# Mutating a nanobody against a DUF4326 protein

The surface this nanobody covers combines a helical patch, carrying aromatic, aliphatic and acidic side chains, with neighbouring strands and loops. It belongs to a DUF4326 domain-containing protein from a Nitrospinota bacterium.

Target sequence: MDTTVVNLNDYLEEQGSGFLVRIDRMTKWGNPFRIGQDGDRDAVIEKYRRWLWKKIRNEEVDLYQLADLQGCDLGCHCHPLPCHGDVLARAAEWAARYLDGMPKEVGRGELGYALPEFNHPLA

Starting nanobody: EVQLVESGGGLVQPGGSLRLSCAASGFNFRVLRLSWVRQAPGKGLEWVSYIGYSPDGLNYADSVKGRFTISRDNSKNTLYLQMNSLRAEDTASYYCARAKSRKTDYDVWGQGTLVTVSS

Here is the predicted structure of the unmutated complex.
């Protein structure tokens, strides 16, 4: 994947893509599920995956904005520990591929896709 | 097949402004990701700015931040670069290019438009 997760405390501009996007709780890309309250680390990441995919299926995510994360350095405070950024990076790569394959003149509201299973591209 | 045609270059004094346009045809403009790249006389290519699928998905080289503004008008199939507070070092041929990824993978290029900043 061209989309990477980086730790904001360790990020050196010369080492990254030069396209840093914050994905912490200060942004709309943050994980709404909290370790402890909503489970352990693995559980909150899985909740984020299902929650994000549900929003995508329901067209509650701007797919163009999601695809715009493709190829960026996604900044969080958790890396190299697993985090929601790993899910978001996969979603961005998927969204970019989906748009690149979209037929001409297809409007955003005409996508019409089913709820994904666990083994969907976001898994 | 995508074709990109730049326009709007010319001679301008330091501190002046200029707007470049890039007209795109032969593809669904809505799903193009585009960069401006420049080449100063006798030098290599320098990335200037990128705009992604949305008008807000954009980035600038440090050398142009605060002075240049990239934008796109999907209804006109046109990419723009507004250049303000121009300096002699901005003198270059400016190219519009289709990005396959953000950084380096450009597969379609325009012919370029020359910008000369001189007193």
């Amino acid at each position: 994947m061209d989309t990477t997760v980086v730790n904001l405390n360790d990020y050196l501009e010369e080492q990254g893509s030069g396209f840093l996007v914050r994905i912490d709780r200060m942004t709309k890309w943050g994980n709404p599920f909290r370790i402890g309250q909503d489970g352990d680390r693995d559980a909150v990441i899985e909740k984020y995956r299902r929650w994000l995919w549900k929003k995508i299926r329901n067209e509650e995510v701007d797919l163009y904005q999601l695809a715009d994360l493709q190829g960026c350095d996604l900044g969080c405070h958790c890396h190299p520990l697993p985090c929601h950024g790993d899910v978001l990076a996969r979603a961005a790569e998927w969204a970019a591929r989906y748009l690149d394959g979209m037929p001409k003149e297809v409007g955003r509201g005409e996508l019409g896709y089913a709820l994904p299973e666990f083994n969907h591209p976001l898994a | 097949e995508v074709q990109l045609v730049e326009s709007g270059g010319g001679l301008v004094q330091p501190g002046g402004s200029l707007r470049l346009s890039c007209a795109a045809s032969g593809f669904n403009f809505r799903v193009l990701r585009l960069s401006w790249v420049r080449q100063a006389p006798g030098k290599g290519l320098e990335w200037v700015s990128y705009i992604g699928y949305s008008p807000d998905g954009l980035n600038y080289a440090d050398s142009v931040k605060g002075r240049f503004t990239i934008s796109r008008d999907n209804s006109k199939n046109t990419l723009y670069l507004q250049m303000n507070s121009l300096r002699a070092e901005d003198t270059a041929s400016y190219y519009c290019a289709r990005a396959k990824s953000r950084k380096t993978d450009y597969d379609v290029w325009g012919q370029g438009t020359l910008v000369t900043v001189s007193s």

Every structure and every effect on binding described here comes from computation, not experiment. Numbering is sequential along each chain rather than by an antibody scheme. Each variant is built on the working design, the best one so far, which is initially the starting nanobody.

## K103->E

The binder's K103, in CDR3, rests against target F19. What happens when its charge is reversed? Predicted affinity falls, and lysine stays. The variant cannot be placed reliably on the target, so there are no new contacts to explain the loss.

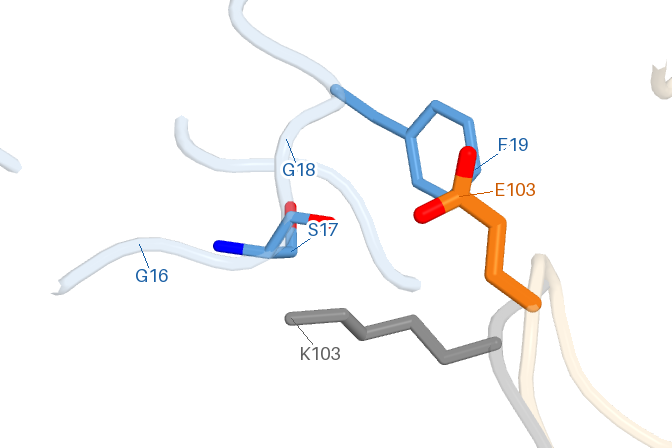
K103->E laid onto the earlier pose near target G16, S17, G18 and F19, with the old side chain gray, the new one orange and target residues blue. Throughout, dashed lines are the polar contacts of just the one model drawn; a bond that most other predictions lack is treated as absent in the text.

## R33->V

In CDR1, R33 hydrogen-bonds to target Q70 and forms a salt bridge with target D100. Can a small hydrophobic residue take its place? The mutation is predicted to be deleterious and is dropped. No dependable pose emerges, but valine has neither the charge nor the side-chain donors for those interactions, which is the likely cost.

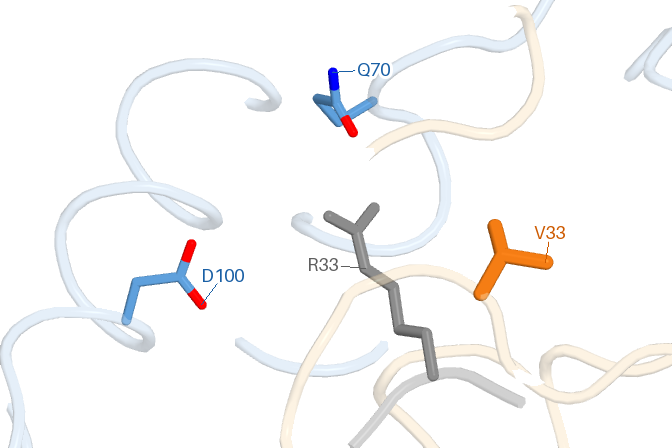
R33->V with target Q70 and D100.

## Y53->D

Y53 in CDR2 lies against target Y64, A67, D68 and L99, hydrogen-bonds to D100, and bonds through its backbone to D68. How does aspartate fare here? Predicted affinity falls sharply, so tyrosine remains. With no trustworthy pose, the reason is an inference: a broad ring is lost, and a negative charge arrives near two target aspartates.

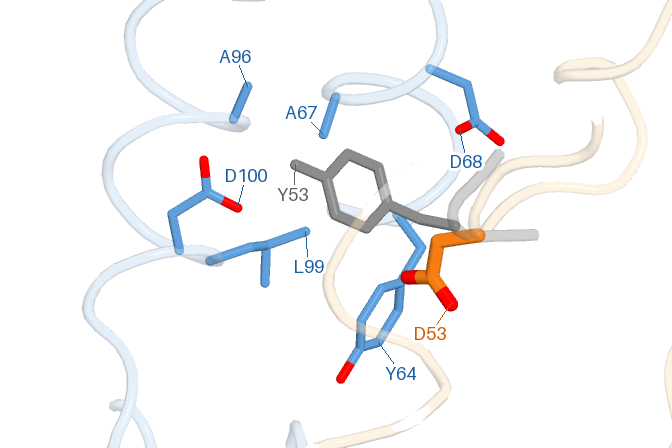
Y53->D laid onto the earlier pose, among target Y64, A67, D68, L99 and D100.

## S54->T

The binder's S54 hydrogen-bonds to target D68 through both backbone and side chain. Does an extra methyl group matter? The change is predicted to be neutral, and the working design keeps serine. Threonine preserves both bonds and adds packing against target Y64 and Q65, so more contact does not automatically mean a better design.

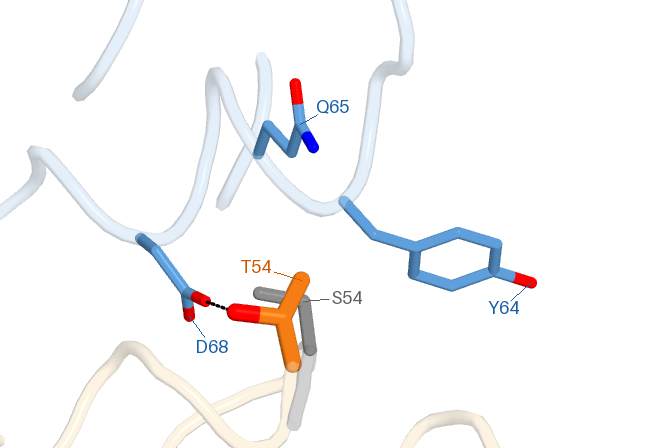
S54->T beside target Y64, Q65 and D68.

## Y53->E

Glutamate reaches farther than aspartate. Can it stand in for the binder's Y53 against target Y64, A67, D68, L99 and D100? It is predicted to be strongly deleterious and is discarded. Again the binder finds no reliable placement. The two acids fare alike, suggesting that extra length cannot make up for the missing ring or the negative charge.

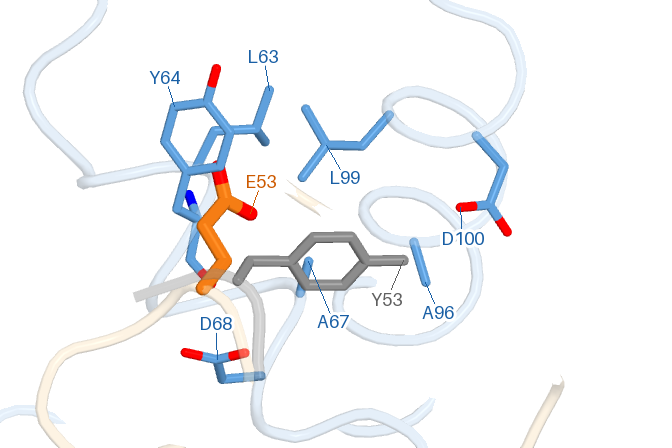
Y53->E laid onto the earlier pose, near target Y64, A67, D68, L99 and D100.

## V31->N and S54->T

V31 in CDR1 only grazes target L99, D100 and M102, while the binder's S54 bonds to target D68. What comes of pairing asparagine at 31 with threonine at 54? Predicted affinity rises, and both mutations enter the working design.

N31 packs against target Y64 and L99, hydrogen-bonding to Y64 and the L99 backbone. T54 keeps the D68 bonds and touches target Y64, Q65 and D68. Target D100 loses its bond to binder Y53 but gains packing from F27 and a salt bridge from K100. Since threonine alone is neutral, the amide at 31 probably matters, either by itself or together with T54.

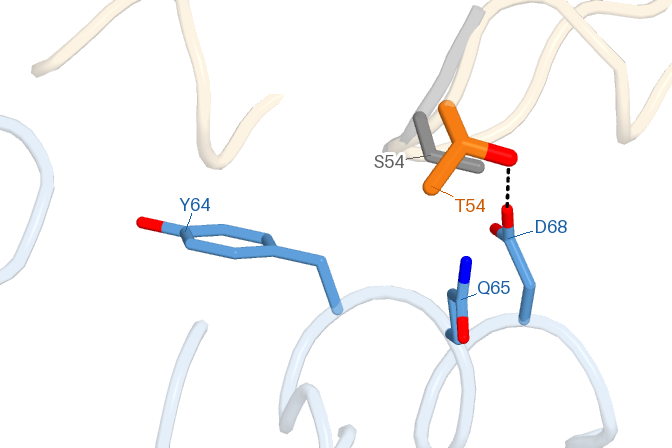
S54->T, one of the paired mutations, with target Y64, Q65 and D68.

## R33->L

The binder's R33 now hydrogen-bonds to target Q70 without the salt bridge. Is leucine acceptable in this setting? A large fall in predicted affinity follows, and arginine is retained. L33 makes no lasting target contact, binder F27 and K100 lose target D100, and N31 stops packing against target L99. Arginine may therefore help seat its neighbours as well as make its own bond.

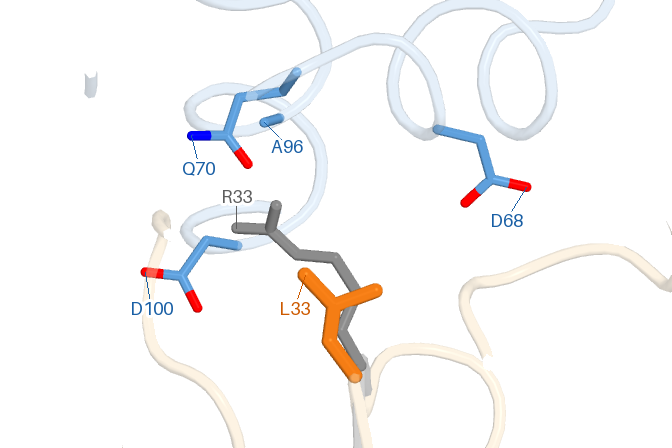
R33->L with target D68, Q70, A96 and D100.

## G57->A

G57 in CDR2 just brushes target D68. What does giving it a side chain do? Alanine is predicted to be beneficial and is carried forward. It packs against D68, plausibly filling space that glycine leaves empty.

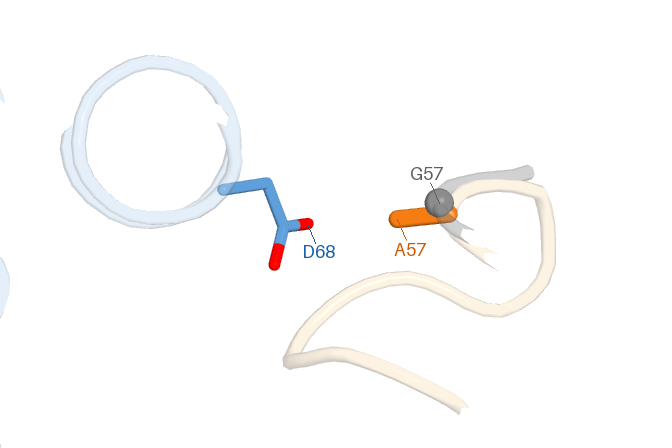
G57->A next to target D68.

## F27->V and G52->V

The binder's F27 leans on target D100, and its G52 has only glancing contact with target D68. What if both become valine? Predicted affinity drops steeply, and neither is kept.

V27 has no stable contact, V52 presses on D68, and the binder shifts. Binder Y50 gains target F19 as N59 loses it, while N31's packing on target Y64 and K100's salt bridge disappear. Crowding at 52 or the lost ring at 27 could be responsible, and this pair cannot separate them.

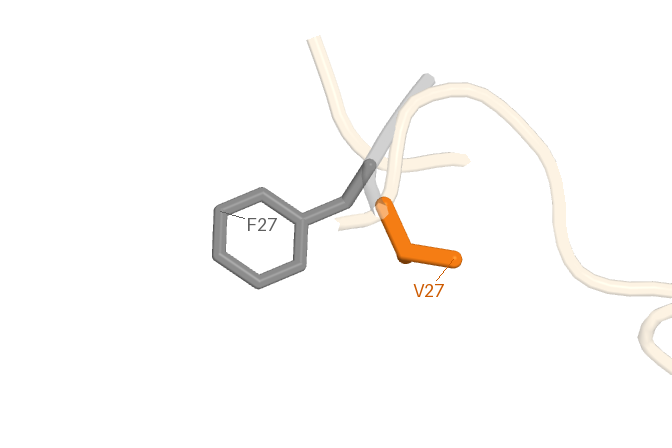
F27->V with the old binder laid onto the new pose and no target residue near enough to draw.

## G26->R and R33->H

In CDR1, G26 has no consistent target contact, whereas R33 bonds to target Q70. How does the loop respond to gaining arginine at 26 and histidine at 33? The pair is predicted to be highly deleterious and is set aside. No reliable pose results. The earlier replacements make the loss of R33 a suspect, though R26 may contribute.

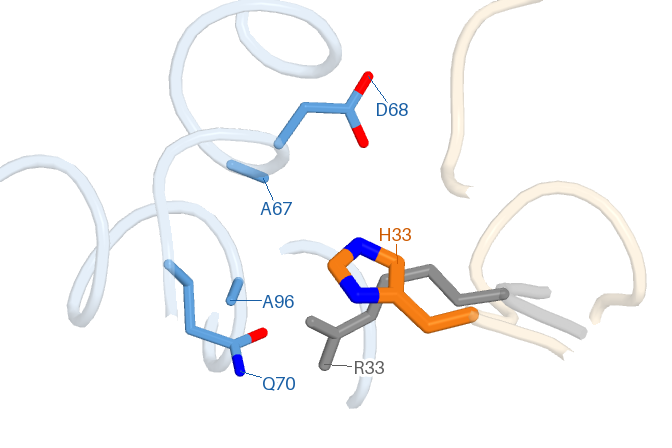
R33->H with target A67, D68, Q70 and A96.

## S101->G

S101 in CDR3 lightly touches target D2 and Q70. Does removing its side chain register? Predicted affinity is essentially unchanged, and serine stays. Glycine still skims Q70, suggesting that the hydroxyl contributes little in this pose.

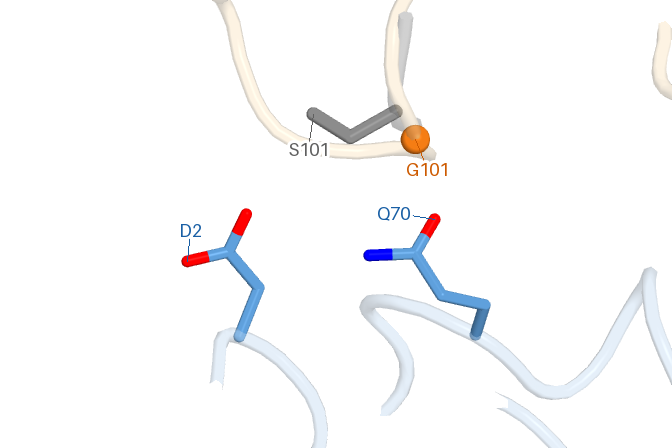
S101->G near target D2 and Q70.

## Y53->D and A57->L

The binder's Y53 contacts target Y64, A67, D68 and L99, and its A57 also meets D68. What does aspartate at 53 do alongside leucine at 57? Predicted affinity falls a long way, leaving the working design as it is. The complex cannot be modelled with confidence. Y53->D is very costly alone and could account for this, so the result says little about leucine.

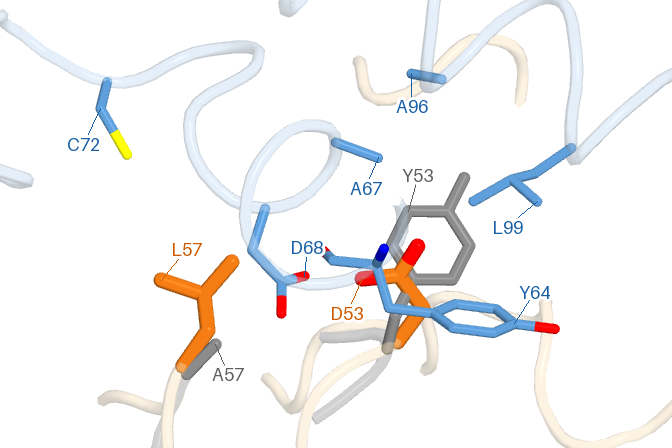
Y53->D and A57->L laid onto the earlier pose, with target Y64, A67, D68, C72 and L99.

## K103->P

The binder's K103 now makes only faint contact with target D2, S17, F19 and G71. How does a rigid proline compare? The predicted effect is neutral, and the mutation is not adopted.

P103 packs against F19 and G71 in a shifted pose. Binder W47 and Y50 gain F19, and R33 gains a bond to the target Q70 backbone, but R102 loses target F19, C72 and the D68 backbone. These changes may cancel. A positive charge at 103 appears dispensable here, despite the earlier result with glutamate.

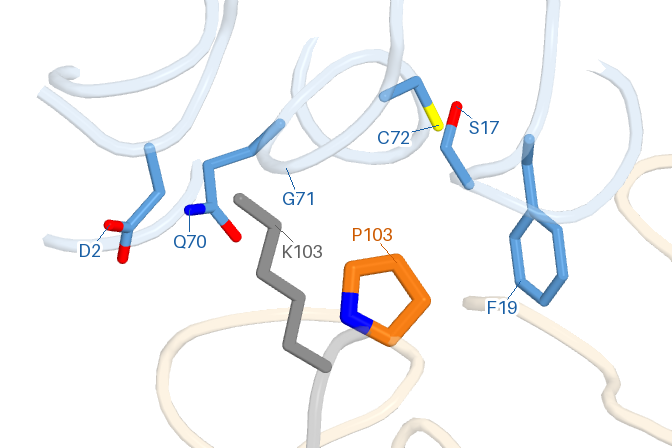
K103->P among target D2, S17, F19, Q70, G71 and C72.

## R30->S and T54->S

The binder's R30 and T54 both touch target Y64, and T54 also meets Q65 and bonds to D68. What follows from trimming both to serine? The variant is predicted to be deleterious, so both residues stay. The pose moves, S30 hardly reaches Y64, and S54 retains only the D68 bonds. Thinner packing around Y64 is a likely cause, though neither mutation can be singled out.

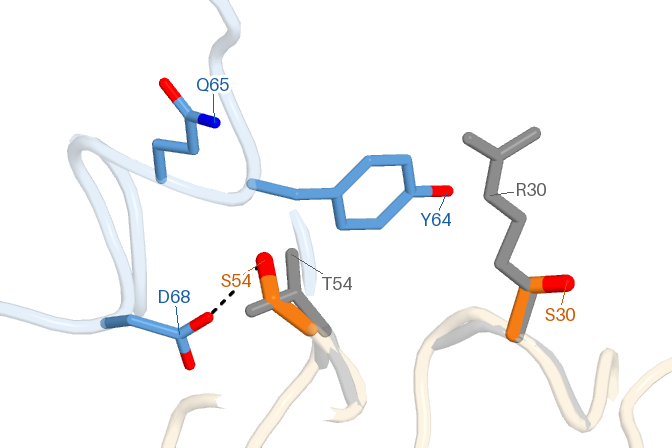
R30->S and T54->S near target Y64, Q65 and D68, with the old binder laid onto the new pose.

## A57->L

The binder's A57 touches only target D68. What does leucine do here with Y53 in place? Predicted affinity rises, and L57 joins the working design.

Leucine reaches target F19 and C72 as well as D68, and the pose adjusts. Binder Y50 gains F19, while R33 and Y53 recover their interactions with target D100. Binder K100 loses its salt bridge, and R102 leaves F19 and the D68 backbone. The progression from glycine through alanine to leucine suggests that this site rewards hydrophobic filling.

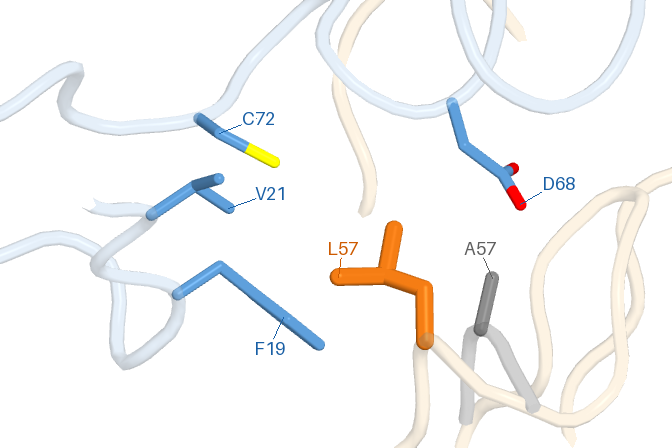
A57->L with target F19, V21, D68 and C72.

## R30->I and T54->H

The binder's R30 lies against target Y64, and its T54 engages Y64, Q65 and D68. How do isoleucine and histidine suit this patch? Together they are predicted to be severely deleterious and are rejected.

I30 touches target Y64 and R108. H54 packs against and bonds to Q65 and keeps its backbone bond to D68, but loses Y64 and the side-chain bond to D68. Binder R33 and Y53 lose their bonds to target D100, and L57 loses C72. The bulkier histidine may unsettle this network, but its effect is not isolated.

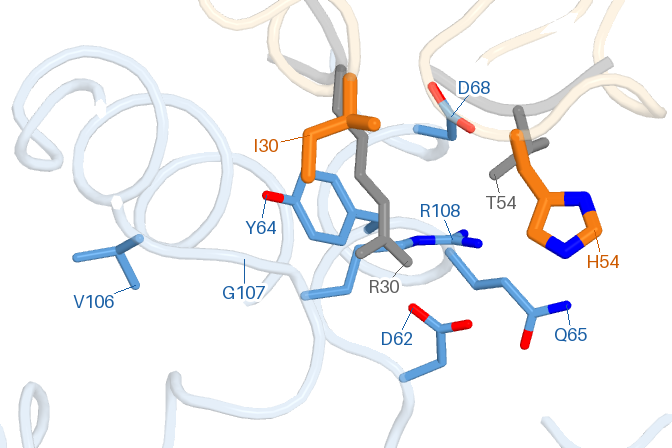
R30->I and T54->H with target Y64, Q65, D68 and R108.

## The design with V31->N, S54->T and G57->L

The best design overall carries these three mutations. Its modelled interface is confident, and its predicted affinity is far above that of the start.

Final nanobody: EVQLVESGGGLVQPGGSLRLSCAASGFNFRNLRLSWVRQAPGKGLEWVSYIGYTPDLLNYADSVKGRFTISRDNSKNTLYLQMNSLRAEDTASYYCARAKSRKTDYDVWGQGTLVTVSS

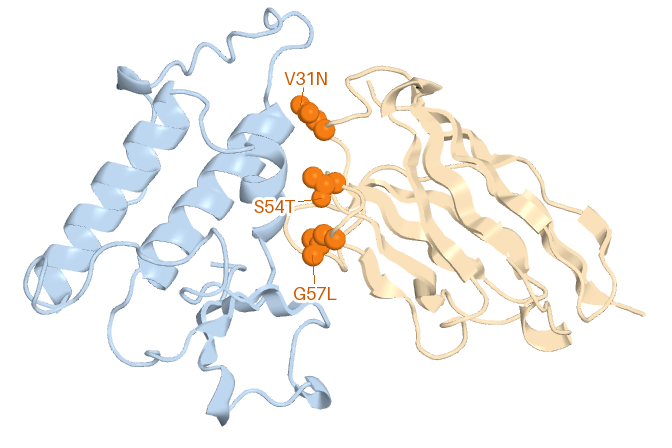
The whole final complex, with the target pale blue, the binder pale orange and the side chains that differ from the start as orange spheres.

## What this target wants from a binder

The predictions favor an interface built on CDR1 and CDR2. Binder position 53 suits tyrosine, which spreads over target Y64, A67, D68 and L99 and bonds to D100. Position 33 suits arginine, long and positive enough to engage target Q70 and D100. At 57, hydrophobic leucine reaches target F19 and C72, with binder Y50, N59 and K103 also gathering around F19.

Near target Y64, the favored combination is binder R30 for packing, an amide at 31 that bonds to Y64 and the L99 backbone, and a small hydroxyl residue at 54 that holds target D68. CDR3 contacts target D2, Q70 and G71 but seems more forgiving, tolerating glycine at 101 or proline at 103 in an earlier working design.

The predictions argue against acids at binder positions 53 and 103 and against aliphatic replacements for R33. They also disfavor valines at 27 and 52, arginine at 26 with histidine at 33, and either tested replacement of 30 and 54, although those warnings apply to the pairs rather than to single mutations.